Q: The starting design is a 73-residue minibinder against a bacterial NADPH-dependent FMN reductase-like domain-containing protein. How does it sit on the target?

Target: MKVLAIFGSPRREGNTAQMMESALSAFPKEAEIHELYLGELTFSGCGPCRECKVVGNCVIDDDMQQVYKEMIWADIILFGTPAQFSDVSADIKKLMERTWWMKGALINKIGGYVISGRRYMESAQNTLHAFMLRHRMILGGSGALGFTFTEMGTLENDPLALRDAYYTGVRLVEMYELIYGGQ

Starting design: GIIDWDWDQIRREGEEWEKDMSVEQLEKELKFFEGRIAEFEEYADTELEYDQLEKYEYNYEITKRMYEEKKAQ

Modelled complex:
Amino acid sequence: MKVLAIFGSPRREGNTAQMMESALSAFPKEAEIHELYLGELTFSGCGPCRECKVVGNCVIDDDMQQVYKEMIWADIILFGTPAQFSDVSADIKKLMERTWWMKGALINKIGGYVISGRRYMESAQNTLHAFMLRHRMILGGSGALGFTFTEMGTLENDPLALRDAYYTGVRLVEMYELIYGGQ
Amino acid sequence: GIIDWDWDQIRREGEEWEKDMSVEQLEKELKFFEGRIAEFEEYADTELEYDQLEKYEYNYEITKRMYEEKKAQ
């Protein structure tokens, strides 16, 4: 079981990271878990130059080349993002733009997500759903949403937000076993 | 849109999550739920946010039952 956890938050700590840690704790000990912190990577959005139509890969030589390898490697891709202006983080959106060339590479990979923020998370949820559907991924459920309502709010003591994140992980494992477990 | 919650699944998940919690841990969760519900009641204004309020209210009742049962031993 190969799991890629993509962190769209700018830091390794905080509300999004707590939800991601809870979700990842549901995975079996044997799972290979790779973590990508987009805030630690250097990459641009799509230009668009359209060179990928001819070459069959994005020609921009930046840290997205590592991200492509990890996404192709994974059976399960778990996104964690803060809600920023009611949508996914800028880094998550840039990543999504840079995957235009990956025609069919993500088919049947299992996708999941956690979102944390003050409020207004519908657009971020819809953006993640649209991304997964566009790549013909399998949605592992409705994801988990963590509402803080204040800038100083924390999810550390929100039993439902952390529980929903954990059970997002449980459902991803269950979906993996349903699809690949008969191998 | 309006979420059609699977209340049986939510109840089973809540009971499993809380089954080994102490009376003190359950009381802390109840206080947290009360505060979060009040925040939803004051600030929610989208269908998703109202659906989440409903989910928090349901889980409050689950945790309250678990607390009362644990407290009575």
């Amino acid at each position: 079981m190969k799991v890629l956890a993509i962190f769209g938050s700018p830091r390794r700590e905080g509300n999004t990271a707590q939800m991601m840690e809870s979700a990842l704790s549901a995975f079996p000990k044997e799972a290979e878990i790779h973590e990508l912190y987009l805030g630690e990577l250097t990459f641009s959005g799509c230009g668009p130059c359209r060179e990928c139509k001819v070459v069959g890969n994005c020609v921009i030589d930046d840290d997205m080349q590592q991200v492509y390898k990890e996404m192709i490697w994974a059976d399960i891709i778990l996104f964690g993002t803060p809600a920023q202006f009611s949508d996914v983080s800028a880094d998550i959106k840039k990543l999504m733009e840079r995957t235009w060339w990956m025609k069919g590479a993500l088919i049947n990979k299992i996708g999941g997500y956690v979102i944390s923020g003050r409020r207004y998370m519908e657009s971020a949820q819809n953006t993640l759903h649209a991304f997964m559907l566009r790549h013909r991924m399998i949605l592992g459920g409705s994801g988990a949403l963590g509402f803080t309502f204040t800038e100083m709010g924390t999810l550390e003591n929100d039993p439902l937000a952390l529980r929903d994140a954990y059970y997002t992980g449980v459902r991803l494992v269950e979906m993996y076993e349903l699809i690949y477990g008969g191998q | 849109g309006i979420i059609d919650w699977d209340w049986d699944q939510i109840r089973r998940e809540g009971e499993e999550w809380e089954k080994d919690m102490s009376v003190e841990q359950l009381e802390k969760e109840l206080k947290f739920f009360e505060g979060r519900i009040a925040e939803f009641e004051e600030y929610a204004d989208t269908e998703l946010e109202y659906d989440q309020l409903e989910k928090y209210e349901y889980n409050y009742e689950i945790t309250k039952r678990m607390y009362e049962e644990k407290k009575a031993q």

A: The structures and outcomes here are all computed predictions, unverified by measurement. Target residues discussed here are numbered above 100; lower numbers belong to the binder.

The binder's first helix lays Trp17 against Arg163 and Tyr166. Its second covers target loops, with Phe33 on Pro159 and neighbouring Leu160, and Phe40 on Phe147 and Phe149. Asp45, in the following loop, and Glu49, in the third helix, form salt bridges with Arg119. Further along, Lys55 pairs with Asp164 and Tyr56 hydrogen-bonds to Asp158.

Q: What does the candidate Arg36Met/Leu48Arg do?

A: It is predicted to bind far more tightly, and becomes the reference, the design on which further substitutions are made and judged. In the second helix, Arg36 had a salt bridge with Asp158 and hydrogen bonds to the backbone of Phe147 and Thr148. Met36 instead rests against Phe147, Phe149, Asn157 and Asp158. In the third helix, Arg48 leaves Leu145 but stays against Glu122. Methionine may suit the aromatic patch, and arginine its acidic neighbour, but their contributions cannot be separated.

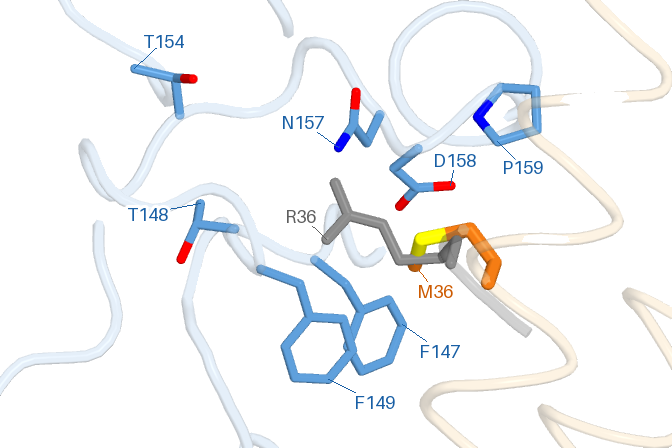
Arg36Met near target Phe147, Phe149 and Asp158, with the old side chain gray, the new one orange and target residues blue. Here and below, any dashes link polar atoms that lie close in one sampled model; the discussion ignores those that don't recur across predictions.

Q: What about Asp45Pro/Tyr56Pro?

A: This pair is expected to reduce affinity sharply. The binder cannot be placed reliably, so its new contacts are unknown. Proline cannot reproduce Asp45's bonds to Arg119 and Tyr120 or Tyr56's to Asp158, and may also distort the third helix.

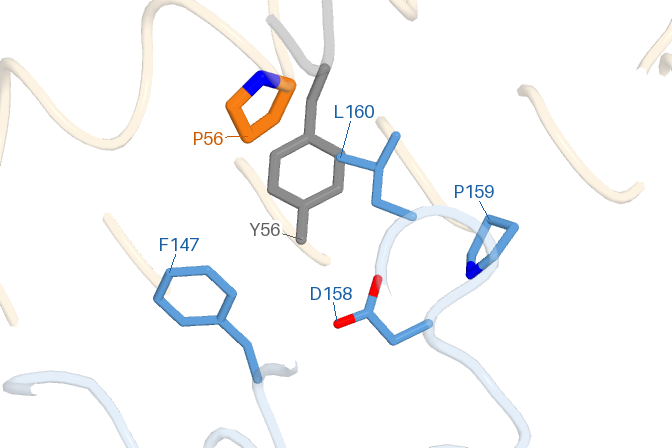
Tyr56Pro beside target Asp158, Pro159 and Leu160.

Q: How does Trp17Phe/Phe32Arg fare?

A: Predicted affinity is about the same, so the reference stays. Phe17 keeps Arg163 and Tyr166 while trading Leu162 for Tyr167. In the second helix, Phe32 lay against Asn157 and Pro159; Arg32 keeps Pro159 and hydrogen-bonds to the backbone of Glu156 and Asp158. Met36 loses its aromatic partners, so gains and losses may cancel.

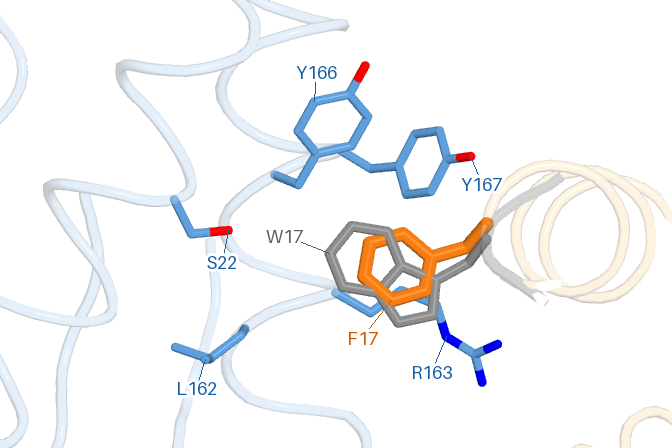
Trp17Phe with target Leu162, Arg163, Tyr166 and Tyr167.

Q: And Glu16Arg/Phe33Ile?

A: This candidate is expected to be a much weaker binder, with no dependable placement. Glu16, in the first helix, only grazed Tyr167, whereas Phe33 covered Pro159 and Leu160. Shorter, branched isoleucine may fit there poorly, though the charge reversal could also matter.

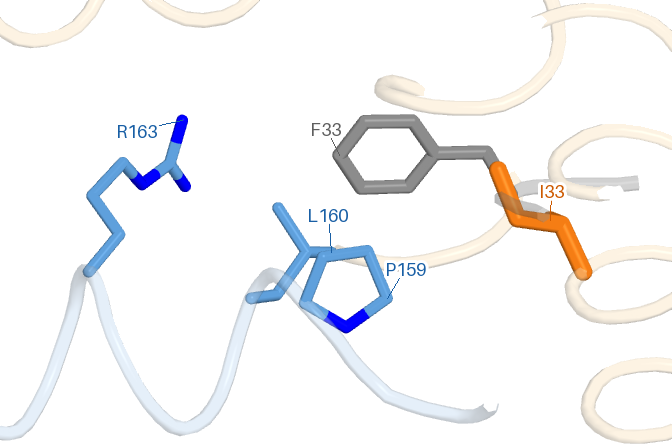
Phe33Ile near target Pro159, Leu160 and Arg163.

Q: What happens with Met36Glu/Glu49Arg?

A: It is predicted to bind far more weakly. The bound arrangement is uncertain, but repulsion is plausible: Glu36 would put an acid beside Asp158, and Arg49 would face Arg119 with a like charge where there was a salt bridge.

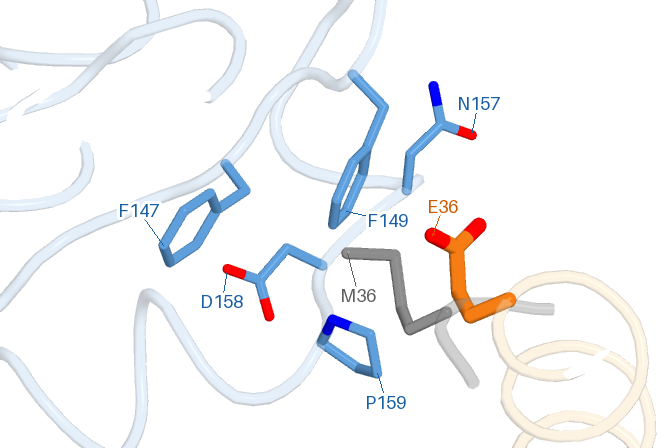
Met36Glu among target Phe147, Phe149 and Asp158.

Q: What is the effect of Asp45Phe/Thr63Trp?

A: It is expected to reduce affinity greatly. Phe45 leans on Tyr120 but gives up the hydrogen bond to it and the salt bridge with Arg119. In the third helix, Thr63 scarcely reached Arg163, while Trp63 meets Pro159. Arg163 also loses a salt bridge with binder Glu18 and lies close to positively charged Lys55. The added nonpolar contact apparently cannot offset these changes.

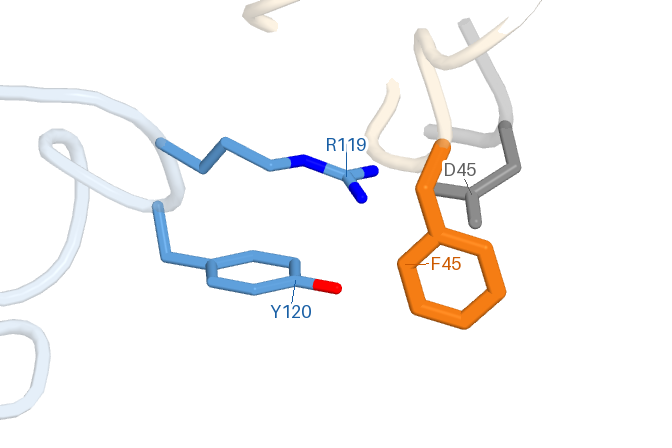
Asp45Phe beside target Arg119 and Tyr120.

Q: And Phe33Gln alone?

A: This is expected to be a far weaker binder. Gln33 makes no lasting target contact, and Phe32 slips off Asn157. This isolated substitution suggests that Pro159 and Leu160 need the nonpolar cover that phenylalanine provides.

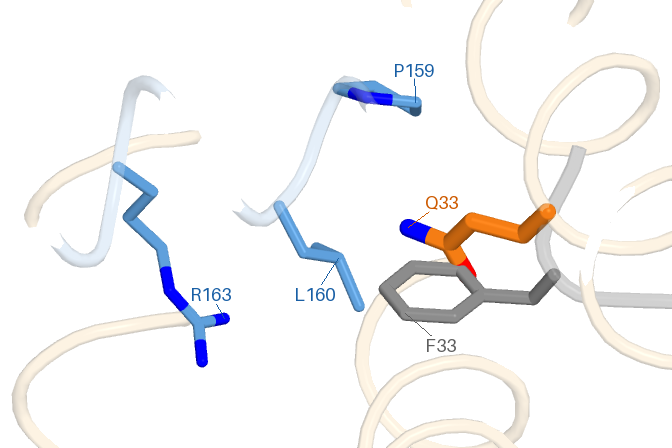
Phe33Gln with target Pro159, Leu160 and Arg163.

Q: How does Trp17Ser compare?

A: It is predicted to bind more weakly. Serine hydrogen-bonds to Arg163 but no longer reaches Leu162 or Tyr166, and Met36 loses much of its packing. The new bond seems a poor exchange for a broad ring.

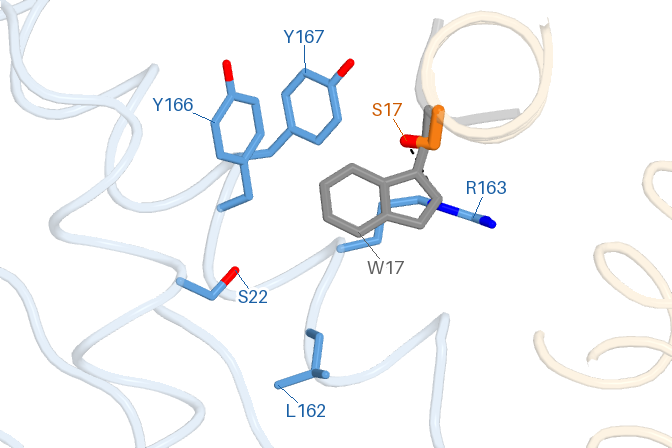
Trp17Ser near target Leu162, Arg163 and Tyr166.

Q: What about Thr46Val/Arg48Asn?

A: The pair is expected to reduce affinity. In the binder's loop, Thr46 rested on Tyr120, which Val46 only brushes. Asn48 still touches Glu122 but lacks arginine's complementary charge. Either change could be responsible.

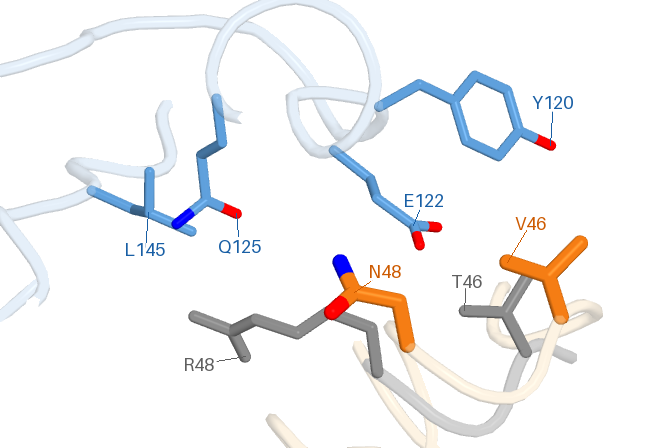
Thr46Val/Arg48Asn with target Tyr120, Glu122, Gln125 and Leu145.

Q: What does Phe32Gln/Asn59Leu do?

A: It is expected to be a weaker binder. Gln32 retains Asn157 and Pro159 and adds a hydrogen bond to the Glu156 backbone. In the third helix, Leu59 stays against Leu160 but loses asparagine's hydrogen bond to Arg163. That loss is a possible cause, though it is not isolated.

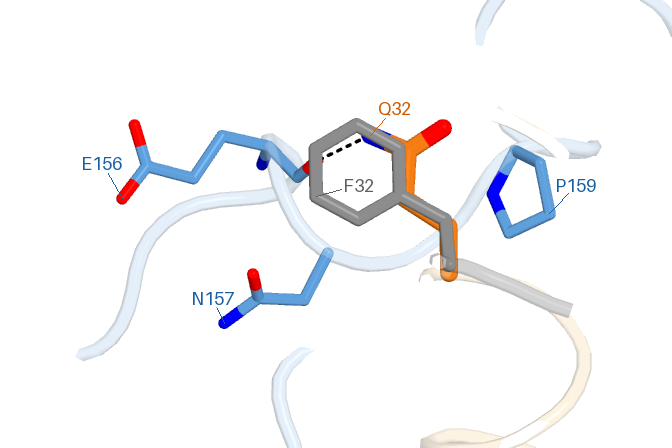
Phe32Gln beside target Glu156, Asn157 and Pro159.

Q: And Glu13Asp/Phe33Trp?

A: This candidate is predicted to bind much more weakly, and no trustworthy complex emerges. In the first helix, Glu13 lay against Tyr167 and hydrogen-bonded to it through its own backbone. Aspartate may be too short to keep that packing, and tryptophan may be too bulky at Pro159 and Leu160.

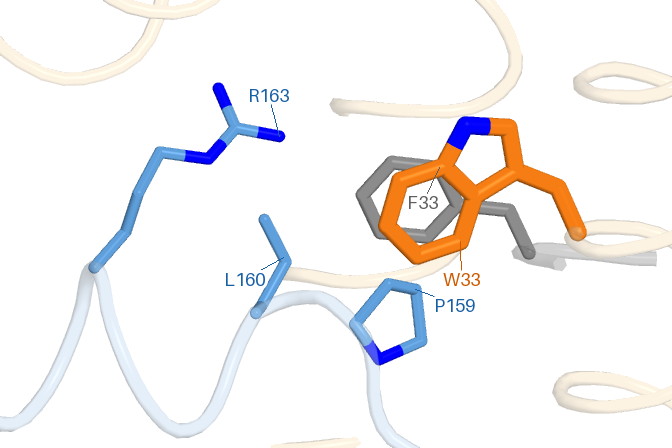
Phe33Trp near target Pro159, Leu160 and Arg163.

Q: How does Glu13Trp fare?

A: It is expected to reduce affinity substantially. Trp13 still touches Tyr167 and removes a negative charge near Asp164, but the backbone hydrogen bond disappears, and Met36 leaves Phe147 and Phe149. The large ring may shift how the binder sits.

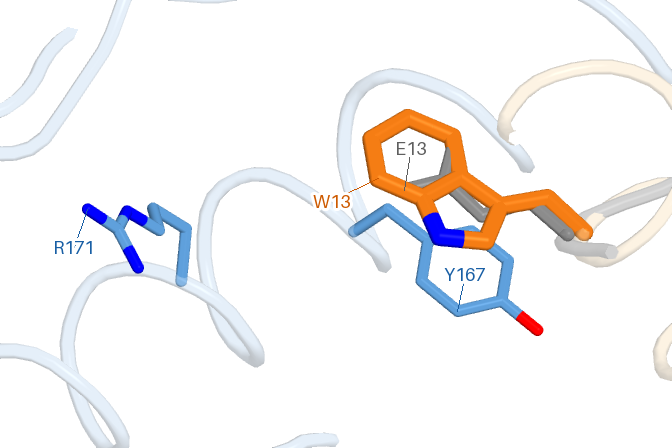
Glu13Trp with target Tyr167 and Arg171.

Q: What happens with Phe32Tyr?

A: It is predicted to bind about as tightly as the reference, and is not kept. Tyrosine preserves the contacts with Asn157 and Pro159 and also reaches Glu156, with no evident benefit.

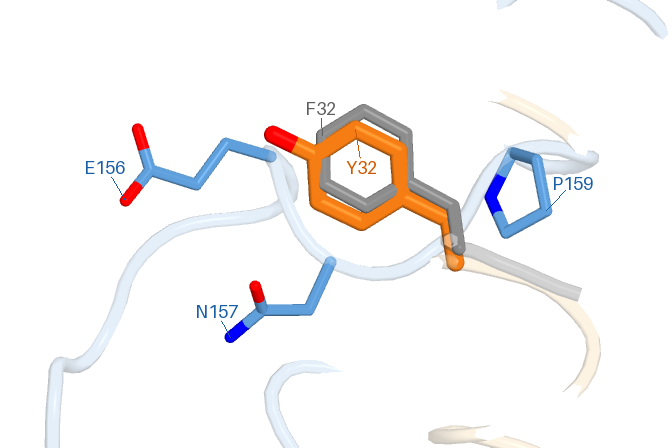
Phe32Tyr beside target Glu156, Asn157 and Pro159.

Q: And Trp17Ala?

A: It is expected to be a weaker binder. Alanine touches only Arg163, and Met36 loses Phe147. As with serine, a small side chain probably leaves too much of this target helix uncovered.

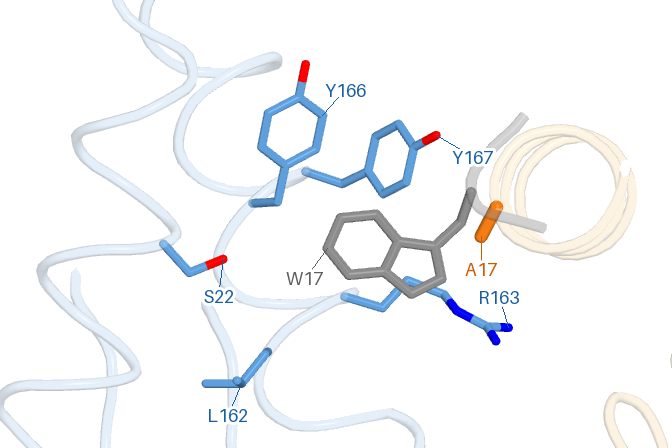
Trp17Ala near target Leu162, Arg163 and Tyr166.

Q: What is the effect of Gln9Asp/Asp45Trp?

A: It is predicted to bind more weakly. Position 9, in the first helix, has no persistent target contact before or after. Trp45 rests on Tyr120 without aspartate's salt bridge or hydrogen bond, and Met36 loses Phe147. This again suggests a preference for aspartate, although every replacement at 45 comes with another substitution.

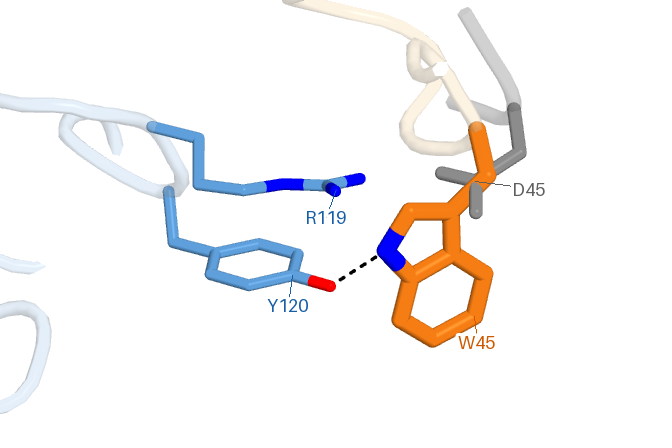
Asp45Trp with target Arg119 and Tyr120.

Q: How does Phe32Arg/Asn59Asp compare?

A: Expected affinity is essentially unchanged, and the reference stands. Arg32 again bonds to the backbone of Glu156 and Asp158. Asp59 keeps Leu160 and turns the hydrogen bond with Arg163 into a salt bridge. Unlike leucine, it remains a polar partner for that arginine, which may explain why it is tolerated.

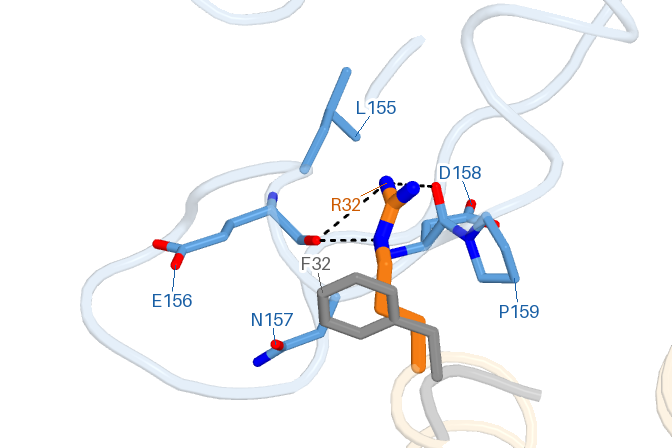
Phe32Arg near target Glu156, Asp158 and Pro159.

Q: What about Phe32Ala?

A: It is expected to enhance affinity, and becomes the reference. Ala32 keeps Pro159 but drops Asn157, while Met36 loses Phe149. These contacts do not explain the gain.

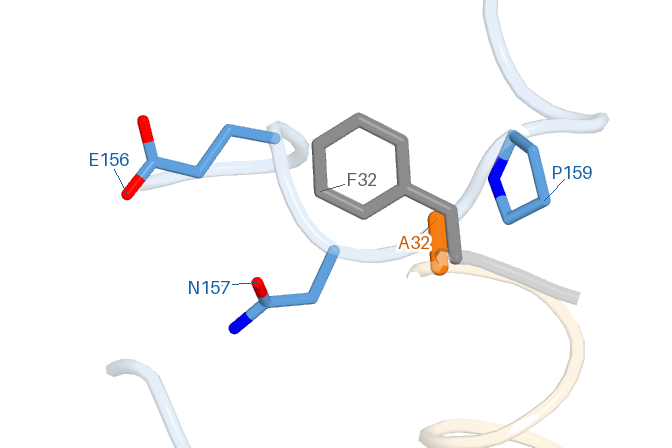
Phe32Ala beside target Glu156, Asn157 and Pro159.

Q: Which design is best overall?

A: The one carrying Phe32Ala/Arg36Met/Leu48Arg, which is predicted to bind far more tightly than the start, in a confidently modelled complex.

Final design: GIIDWDWDQIRREGEEWEKDMSVEQLEKELKAFEGMIAEFEEYADTEREYDQLEKYEYNYEITKRMYEEKKAQ

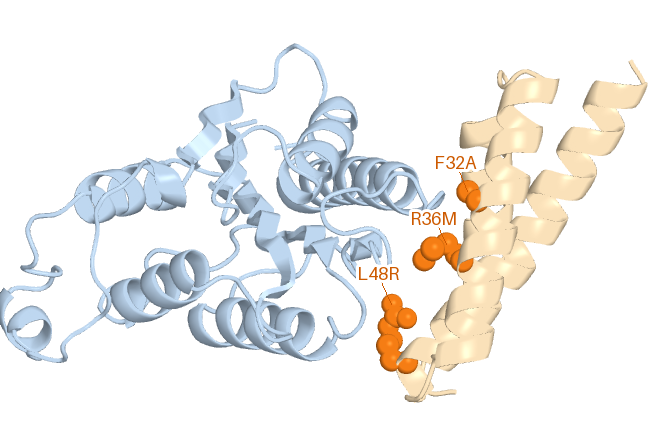
The final complex, with the target pale blue, the binder pale orange and the side chains of Phe32Ala/Arg36Met/Leu48Arg as orange spheres.

Q: What does this target want from a binder?

A: The predictions favor aromatic cover at two sites: phenylalanine at binder position 33, over Pro159 and Leu160, and a broad ring at 17, against Arg163 and Tyr166. They also favor glutamate at 13 beside Tyr167, small alanine at 32, and Met36 together with Arg48. Phe40 remains on Phe147 and Phe149, but is never varied.

With less certainty, because the evidence comes from paired substitutions, they favor acids at 45 and 49 facing Arg119, tyrosine at 56 against Asp158, and a polar partner for Arg163 at 59. They argue against small residues at 17, glutamine at 33 and tryptophan at 13, and probably against proline in the third helix or like charges facing Asp158 and Arg119.